# Nanobody edits against a heavy-metal-associated domain protein, one mutant at a time

The target is a heavy-metal-associated domain-containing protein from Sphingomonadaceae.

Target sequence: MMSRSIEGSTQSEETLSTMENGMETLDANMLLFSVKGMTCGSCAAHIERAVREVPGVVDVSVDRPTNQVRIKTSSDTGQADIFVRAIALAGYVAKRVAP

Starting nanobody, numbered sequentially from its first residue: QVQLQESGGGLVQAGGSLRLSCAASGGTDSLFTMAWFRQAPGKAREFAAGIHIVLGRTDYEDSVKGRFTISRDNAKNTMYLQMNSLKPEDTAVYYCAASDRPTDHISREPDGYQYWGKGTQVTVSS

The two are predicted to dock like this:
Amino acid sequence: MMSRSIEGSTQSEETLSTMENGMETLDANMLLFSVKGMTCGSCAAHIERAVREVPGVVDVSVDRPTNQVRIKTSSDTGQADIFVRAIALAGYVAKRVAP
Amino acid sequence: QVQLQESGGGLVQAGGSLRLSCAASGGTDSLFTMAWFRQAPGKAREFAAGIHIVLGRTDYEDSVKGRFTISRDNAKNTMYLQMNSLKPEDTAVYYCAASDRPTDHISREPDGYQYWGKGTQVTVSS
Repeated sequence: MMSRSIEGSTQSEETLSTMENGMETLDANMLLFSVKGMTCGSCAAHIERAVREVPGVVDVSVDRPTNQVRIKTSSDTGQADIFVRAIALAGYVAKRVAP
Repeated sequence: QVQLQESGGGLVQAGGSLRLSCAASGGTDSLFTMAWFRQAPGKAREFAAGIHIVLGRTDYEDSVKGRFTISRDNAKNTMYLQMNSLKPEDTAVYYCAASDRPTDHISREPDGYQYWGKGTQVTVSS
């Protein structure tokens, strides 16, 4: 049964680009935040949900061991405080980490 | 402190259009939601339209849905209300309101907003 093998090899899809985007740290449209109060098991999910709703967000990754949130945007800069407010909506305090 | 200034009101014939503006200044990076309320003579101040500054969501009172469009220019800290297909019953003073409450919904109640403009008169003649 050759056709049952709809494997990742036939797909150069969003899954791979999502992983690649999450591993690229020096993109000009990448913002990094340090977050206080990440003490619950669902903290990462709450933060990701709030940040993903902000217009222009391409990707968000929460690293619980370091309490950092990485945000990739579709346009450049100048509005880092909107993400501080988005993280505040999830119930957490964030500061931008130097680029 | 946050200050709000409305403009763009006036007299217009039924079926016409107006665009209201609300310029926000002072402490605007603390704001989460903004809204337009309106008050017709002899009536309570009522919600017309609202926008979530952070999440980009919008909400409309049923009687204006499809005719009014709320938007915001974040770079200018200015909210707009495009009012099309105006009717005499849209005649009211329109107030800009803003909230620094960190919530993900848009309140339809006046007590959900901490900052208010002085209002701009809209008069729609038949």

Every structure and every outcome below is computed: the verdicts reflect predicted interface quality, and no experiment stands behind them.

## H52E + L55K

Both edits sit in CDR2. Once the H52E + L55K mutant is considered, binding to the target is expected to stay about level with the starting design, so the start remains the one to beat.

In the start, the binder's Leu55 rests against the target's Glu53 and Leu89, while His52 only grazes Leu89. In the mutant, Lys55 gives up Leu89 but forms a salt bridge with Glu53, and Glu52 has no lasting contact. Meanwhile the binder's Arg57 loses its own salt bridge with Glu53. A plausible reading is that one positive partner for Glu53 has replaced another, for little net change.

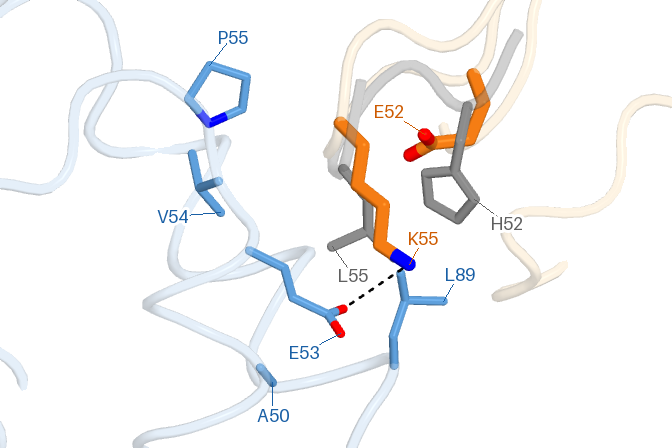
Close-up of L55K and H52E, with the old side chains in gray, the new ones in orange and the target's residues (Ala50, Glu53, Val54, Pro55, Leu89) in blue. Dashes in these pictures mark polar contacts in a single prediction; the text counts only contacts that most of the models share.

## F32M

This edit is in CDR1. F32M — effect: predicted to be strongly unfavorable for binding. The starting design stays the best so far.

Before the edit, the binder's Phe32 lies against the target's Arg85 and Leu89. With methionine there, the modelling doesn't settle on a trustworthy placement of the binder, so there are no new contacts to read. Methionine is also nonpolar, so the likelier loss is the flat aromatic ring, though that is an inference.

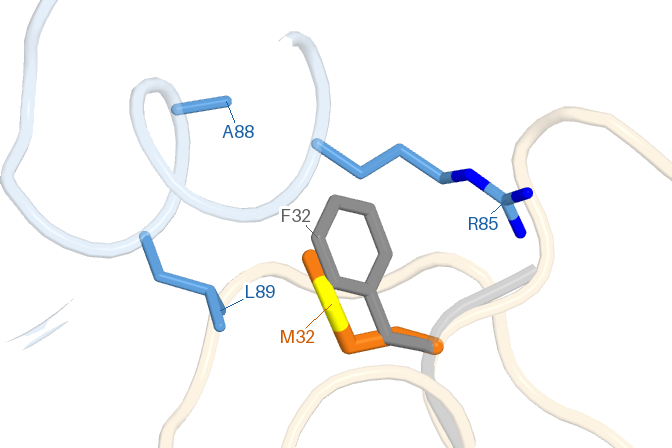
Close-up of F32M, with the mutant laid onto the earlier design's pose and the target's Arg85, Ala88 and Leu89 drawn.

## F32M + T103L

Here the same CDR1 edit comes with one in CDR3. After F32M + T103L, the binder is predicted to show a loss in affinity relative to the best design so far, which is still the start.

This time there is a pose to inspect. Met32 touches the same two target residues as Phe32 did, Arg85 and Leu89. Residue 103 has only a marginal contact with Leu89, both as threonine and as leucine. The backbone of the binder's Thr28 even gains a hydrogen bond to Arg85. So the contact list doesn't explain the drop. It does fit the idea that Phe32 offers something methionine can't, even where the same neighbors are reached.

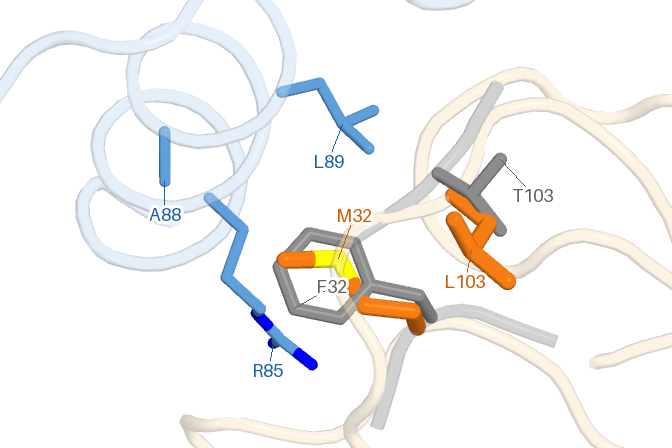
Close-up of F32M and T103L, with the target's Arg85, Ala88 and Leu89 drawn.

## E109D + Q114N

Both edits are in CDR3, and each shortens a side chain while keeping its chemical character. Once this mutant is considered, predicted binding should stay about level with the best design so far, and the start is kept.

Neither Glu109 nor Gln114 has a steady contact with the target, and neither do Asp109 and Asn114. With nothing touching the target before or after, and the chemistry conserved, a flat result is what you'd expect.

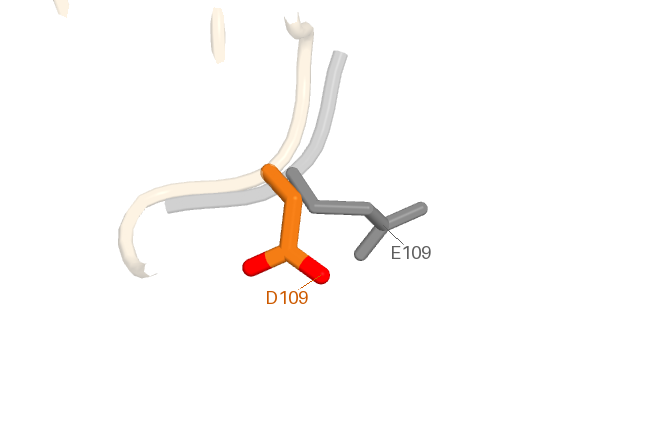
Close-up of E109D, where no target residue is close enough to be drawn.

## L31E + R57N

This pairs a CDR1 edit with a CDR2 edit. L31E + R57N — effect: predicted to be strongly unfavorable for binding. The start carries on unchanged.

In the start, the backbone of the binder's Leu31 makes a hydrogen bond to the target's Arg85, and Arg57 forms a salt bridge with the target's Glu53. The mutant has no reliable predicted pose, so we can't see what replaces them. Asparagine is uncharged and can't form that salt bridge, which may be part of the problem, but the pair doesn't tell us which edit does the harm.

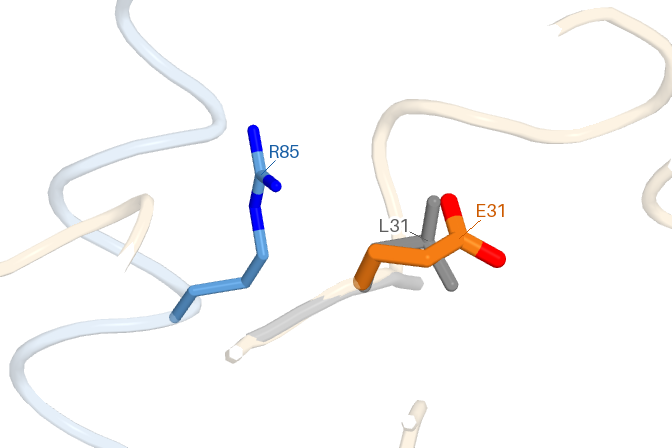
Close-up of L31E, with the mutant laid onto the earlier design's pose and the target's Arg85 drawn.

## D104E + G112K

Both edits are in CDR3. After D104E + G112K, the binder is predicted to show a gain in affinity over the start. This mutant becomes the best design so far, and both edits are carried forward.

The contacts don't really account for it. Asp104 only skims the target's Leu89, while the longer Glu104 ends up near the target's Glu53, where two negative charges should repel. Lys112 has no steady contact with the target, just like Gly112. The one visible gain is elsewhere: the backbone of the binder's Thr28 now hydrogen-bonds to Arg85. Credit stays with the pair, and that acidic residue facing Glu53 is worth remembering.

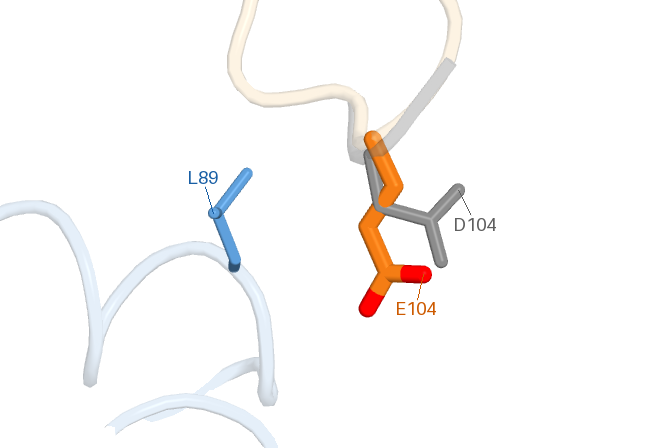
Close-up of D104E, with the target's Leu89 drawn.

## R57T

This is a single CDR2 edit. Once the R57T mutant is considered, binding is expected to decrease sharply relative to the best design so far, so Arg57 stays.

Arg57 holds a salt bridge with the target's Glu53. Thr57 has no steady contact at all, and the binder's Val54 also loses its contact with the target's Ile82. The simplest inference is charge: threonine is short and neutral, so it leaves the acidic Glu53 without its partner.

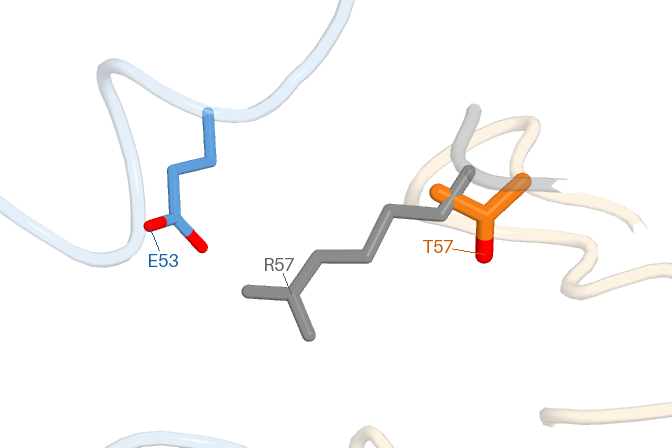
Close-up of R57T, with the target's Glu53 drawn.

## I53T

Another CDR2 edit. I53T — effect: predicted to be unfavorable for binding. The best design so far keeps Ile53.

Ile53 makes only light contact with the target's Ile82 and Arg85. Thr53 gains a hydrogen bond to Arg85, which looks like an improvement on paper. Against that, Thr28 loses its backbone hydrogen bond to Arg85, and Val54 loses Ile82. Threonine is smaller and more polar than isoleucine, so the new hydrogen bond probably doesn't repay the nonpolar contact given up around it.

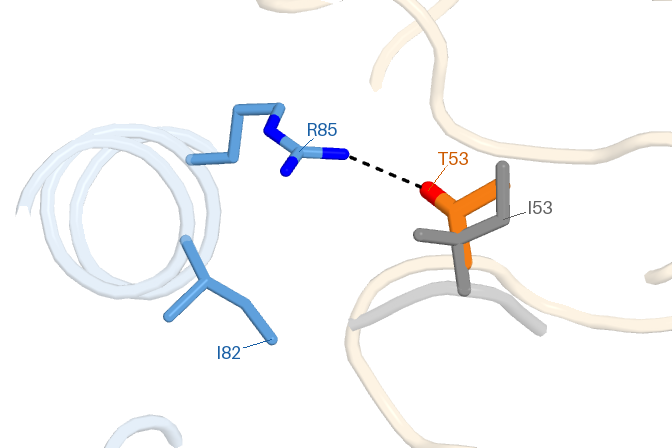
Close-up of I53T, with the target's Ile82 and Arg85 drawn.

## P102I

This edit is in CDR3. After P102I, the binder is predicted to show a gain in affinity over the best design so far. It takes over as the new best, so Ile102 joins Glu104 and Lys112.

Pro102 has just a slight contact with the target's Leu89. Ile102 sits firmly against both Leu89 and Ala88. Those are nonpolar target residues, and a larger nonpolar side chain likely covers them better.

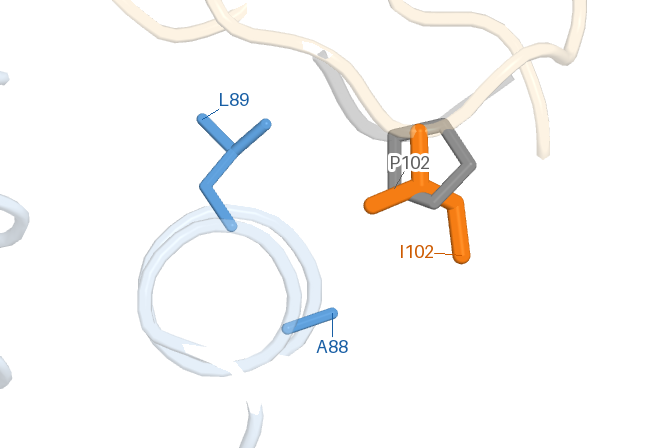
Close-up of P102I, with the target's Ala88 and Leu89 drawn.

## F32Y

Back to CDR1. Once the F32Y mutant is considered, predicted binding should stay about level with the best design so far, which is kept with Phe32.

Tyr32 retains the contacts Phe32 had with the target's Arg85 and Leu89, and its side chain adds a hydrogen bond to the backbone of Arg85. The ring is preserved, which probably explains why nothing is lost. The extra hydrogen bond brings no clear predicted benefit.

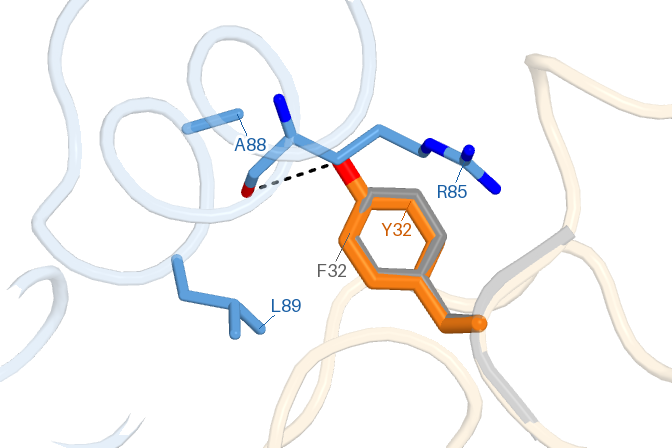
Close-up of F32Y, with the target's Arg85, Ala88 and Leu89 drawn.

## E104R

This CDR3 edit reverses the charge at position 104. E104R — effect: predicted to be favorable for binding. It becomes the best design so far, with Arg104 replacing Glu104.

Glu104 lies against the target's Leu89. Arg104 keeps that contact, adds a side-chain hydrogen bond to the backbone of Leu89, and forms a salt bridge with the target's Glu53. The binder's His52 loses its contact with Leu89 along the way. The likely reason for the gain is charge: a positive side chain suits a spot beside an acidic target residue.

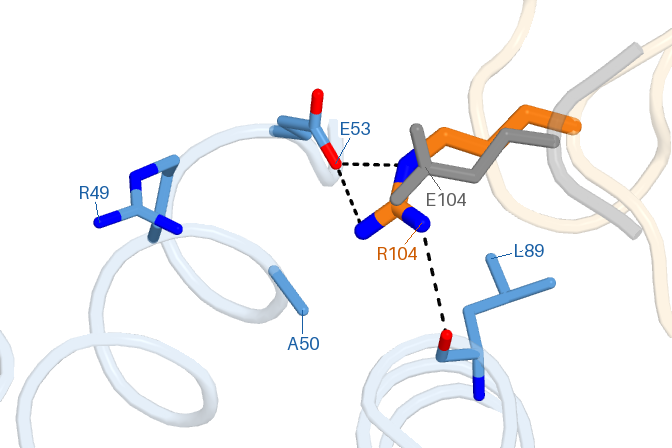
Close-up of E104R, with the target's Arg49, Ala50, Glu53 and Leu89 drawn.

## D29P + R57Y

One edit in CDR1, one in CDR2. After D29P + R57Y, the binder is predicted to show a loss in affinity relative to the best design so far, which therefore stands.

Asp29 is a mixed case: it touches the target's Asp81 despite the matching negative charge, and its backbone hydrogen-bonds to Arg85. Pro29 has no steady contact. Tyr57 has none either, so the Arg57 salt bridge with Glu53 is gone. Thr28 loses its backbone hydrogen bond to Arg85, while Ser30 picks up contact with that residue. Losing the charge at 57 probably hurts, as it seemed to with R57T, but the share due to D29P is unknown.

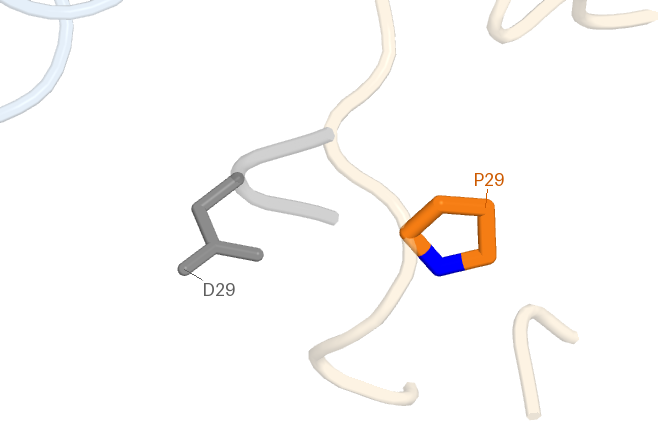
Close-up of D29P, with the old binder laid onto the new pose and no target residue close enough to be drawn.

## H52F + R104H

A CDR2 edit together with a CDR3 edit. Once this mutant is considered, binding is expected to decrease sharply relative to the best design so far, so His52 and Arg104 both stay.

His52 has only a fleeting contact with the target's Leu89, whereas Arg104 has the salt bridge with Glu53 plus its two links to Leu89. The mutant yields no dependable pose, so its contacts can't be read. Histidine is shorter than arginine and usually carries less positive charge, making it a doubtful stand-in beside Glu53, but H52F can't be ruled out as a cause.

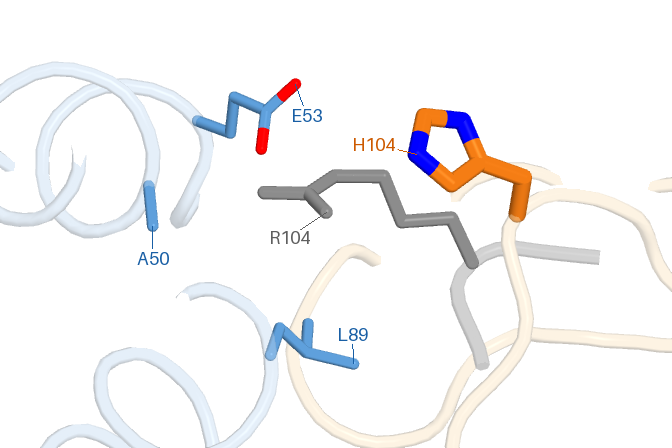
Close-up of R104H, with the mutant laid onto the earlier design's pose and the target's Ala50, Glu53 and Leu89 drawn.

## F32N

A single CDR1 edit. F32N — effect: predicted to be strongly unfavorable for binding. Phe32 is retained in the best design so far.

Asn32 keeps only faint contact with the target's Arg85 and Leu89, where Phe32 rests solidly on both. Thr28 also loses its backbone hydrogen bond to Arg85. Asparagine is small and polar, so it likely can't replace the nonpolar ring.

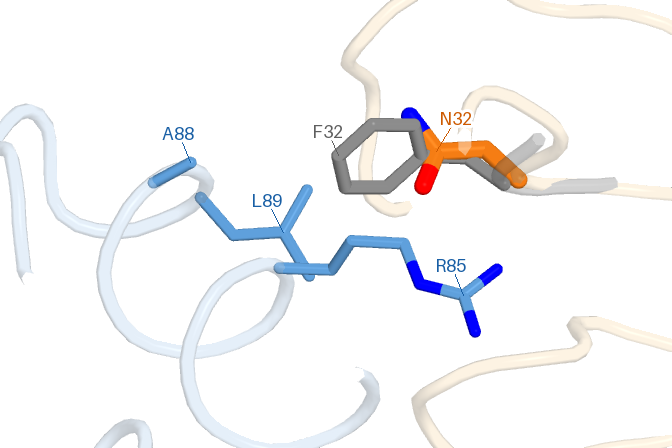
Close-up of F32N, with the target's Arg85, Ala88 and Leu89 drawn.

## L55H

Back to CDR2. After L55H, the binder is predicted to show a loss in affinity relative to the best design so far, and Leu55 remains.

Leu55 sits against the target's Glu53 and Leu89. His55 loses Leu89 and keeps only weak contact with Glu53 and Pro55. Histidine is more polar than leucine, so it probably serves Leu89 poorly, and unlike Lys55 in the first mutant it shows no salt bridge with Glu53 in return.

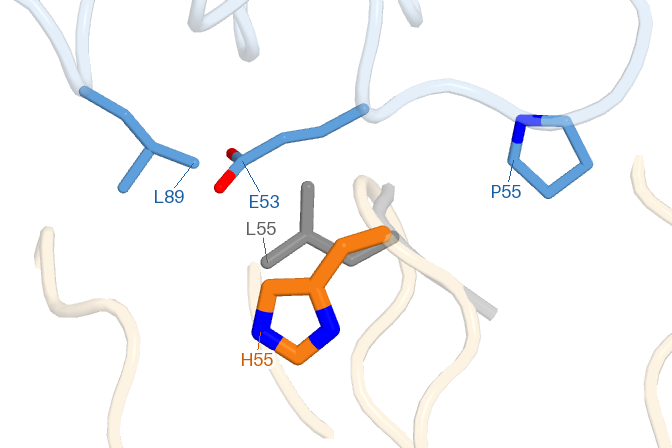
Close-up of L55H, with the target's Glu53, Pro55 and Leu89 drawn.

## D29W + T103I

A CDR1 edit with a CDR3 edit. D29W + T103I — effect: predicted to be strongly unfavorable for binding. The best design so far is left as it was.

Trp29 still touches the target's Asp81, its backbone still hydrogen-bonds to Arg85, and the like-charge clash is gone. Ile103 has the same marginal contact with Leu89 as Thr103. Nothing in these contacts explains so large a drop, and the two edits aren't separated.

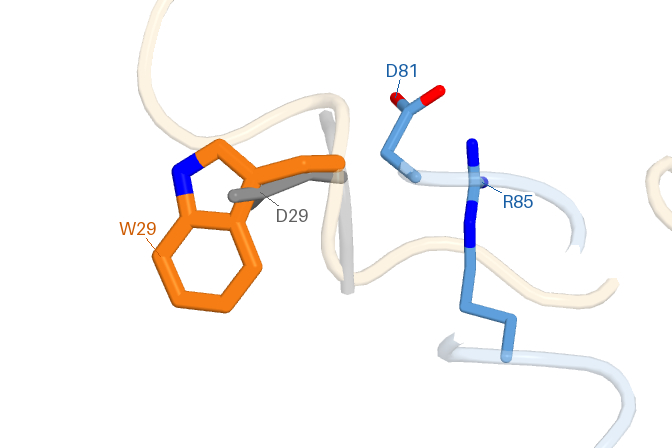
Close-up of D29W, with the target's Asp81 and Arg85 drawn.

## The final design

The overall best is the E104R mutant, which differs from the start by P102I, D104R and G112K. It is predicted to be far better than the start, with a confidently modelled interface.

Final sequence: QVQLQESGGGLVQAGGSLRLSCAASGGTDSLFTMAWFRQAPGKAREFAAGIHIVLGRTDYEDSVKGRFTISRDNAKNTMYLQMNSLKPEDTAVYYCAASDRITRHISREPDKYQYWGKGTQVTVSS

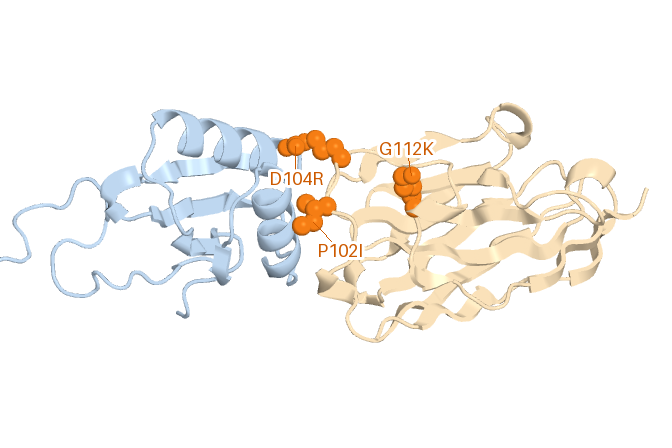
The whole final complex, with the target in pale blue, the binder in pale orange and the side chains that differ from the start as orange spheres.

## What this target wants from a binder

The predictions favor a binder that answers the target's Glu53 with positive charge and covers Leu89 and its neighbors with nonpolar side chains.

For Glu53, keep arginine at 57 and 104. R57T alone is predicted to be very costly, and E104R is a clear gain. Lysine at 55 can also reach Glu53, but with H52E it only breaks even.

Around Leu89, Ala88 and Arg85, position 32 wants an aromatic ring: phenylalanine and tyrosine come out level, while methionine and asparagine lose. Isoleucine suits 102, and leucine at 55 beats histidine. Isoleucine at 53 beats threonine, even though threonine gains a hydrogen bond.

In CDR1, the backbones of Thr28, Asp29 and Leu31 hydrogen-bond to Arg85 in the final model. Edits at 29 and 31 lost each time, but always alongside another edit, so caution there is sensible rather than proven. The same goes for Thr103. Positions 109 and 114 look tolerant of conservative swaps, and Lys112 arrived with D104E, so its own value is unknown.

Above all, avoid trading away the charge facing Glu53 or the ring at 32, and don't count a new hydrogen bond as a gain until you've checked what it displaces.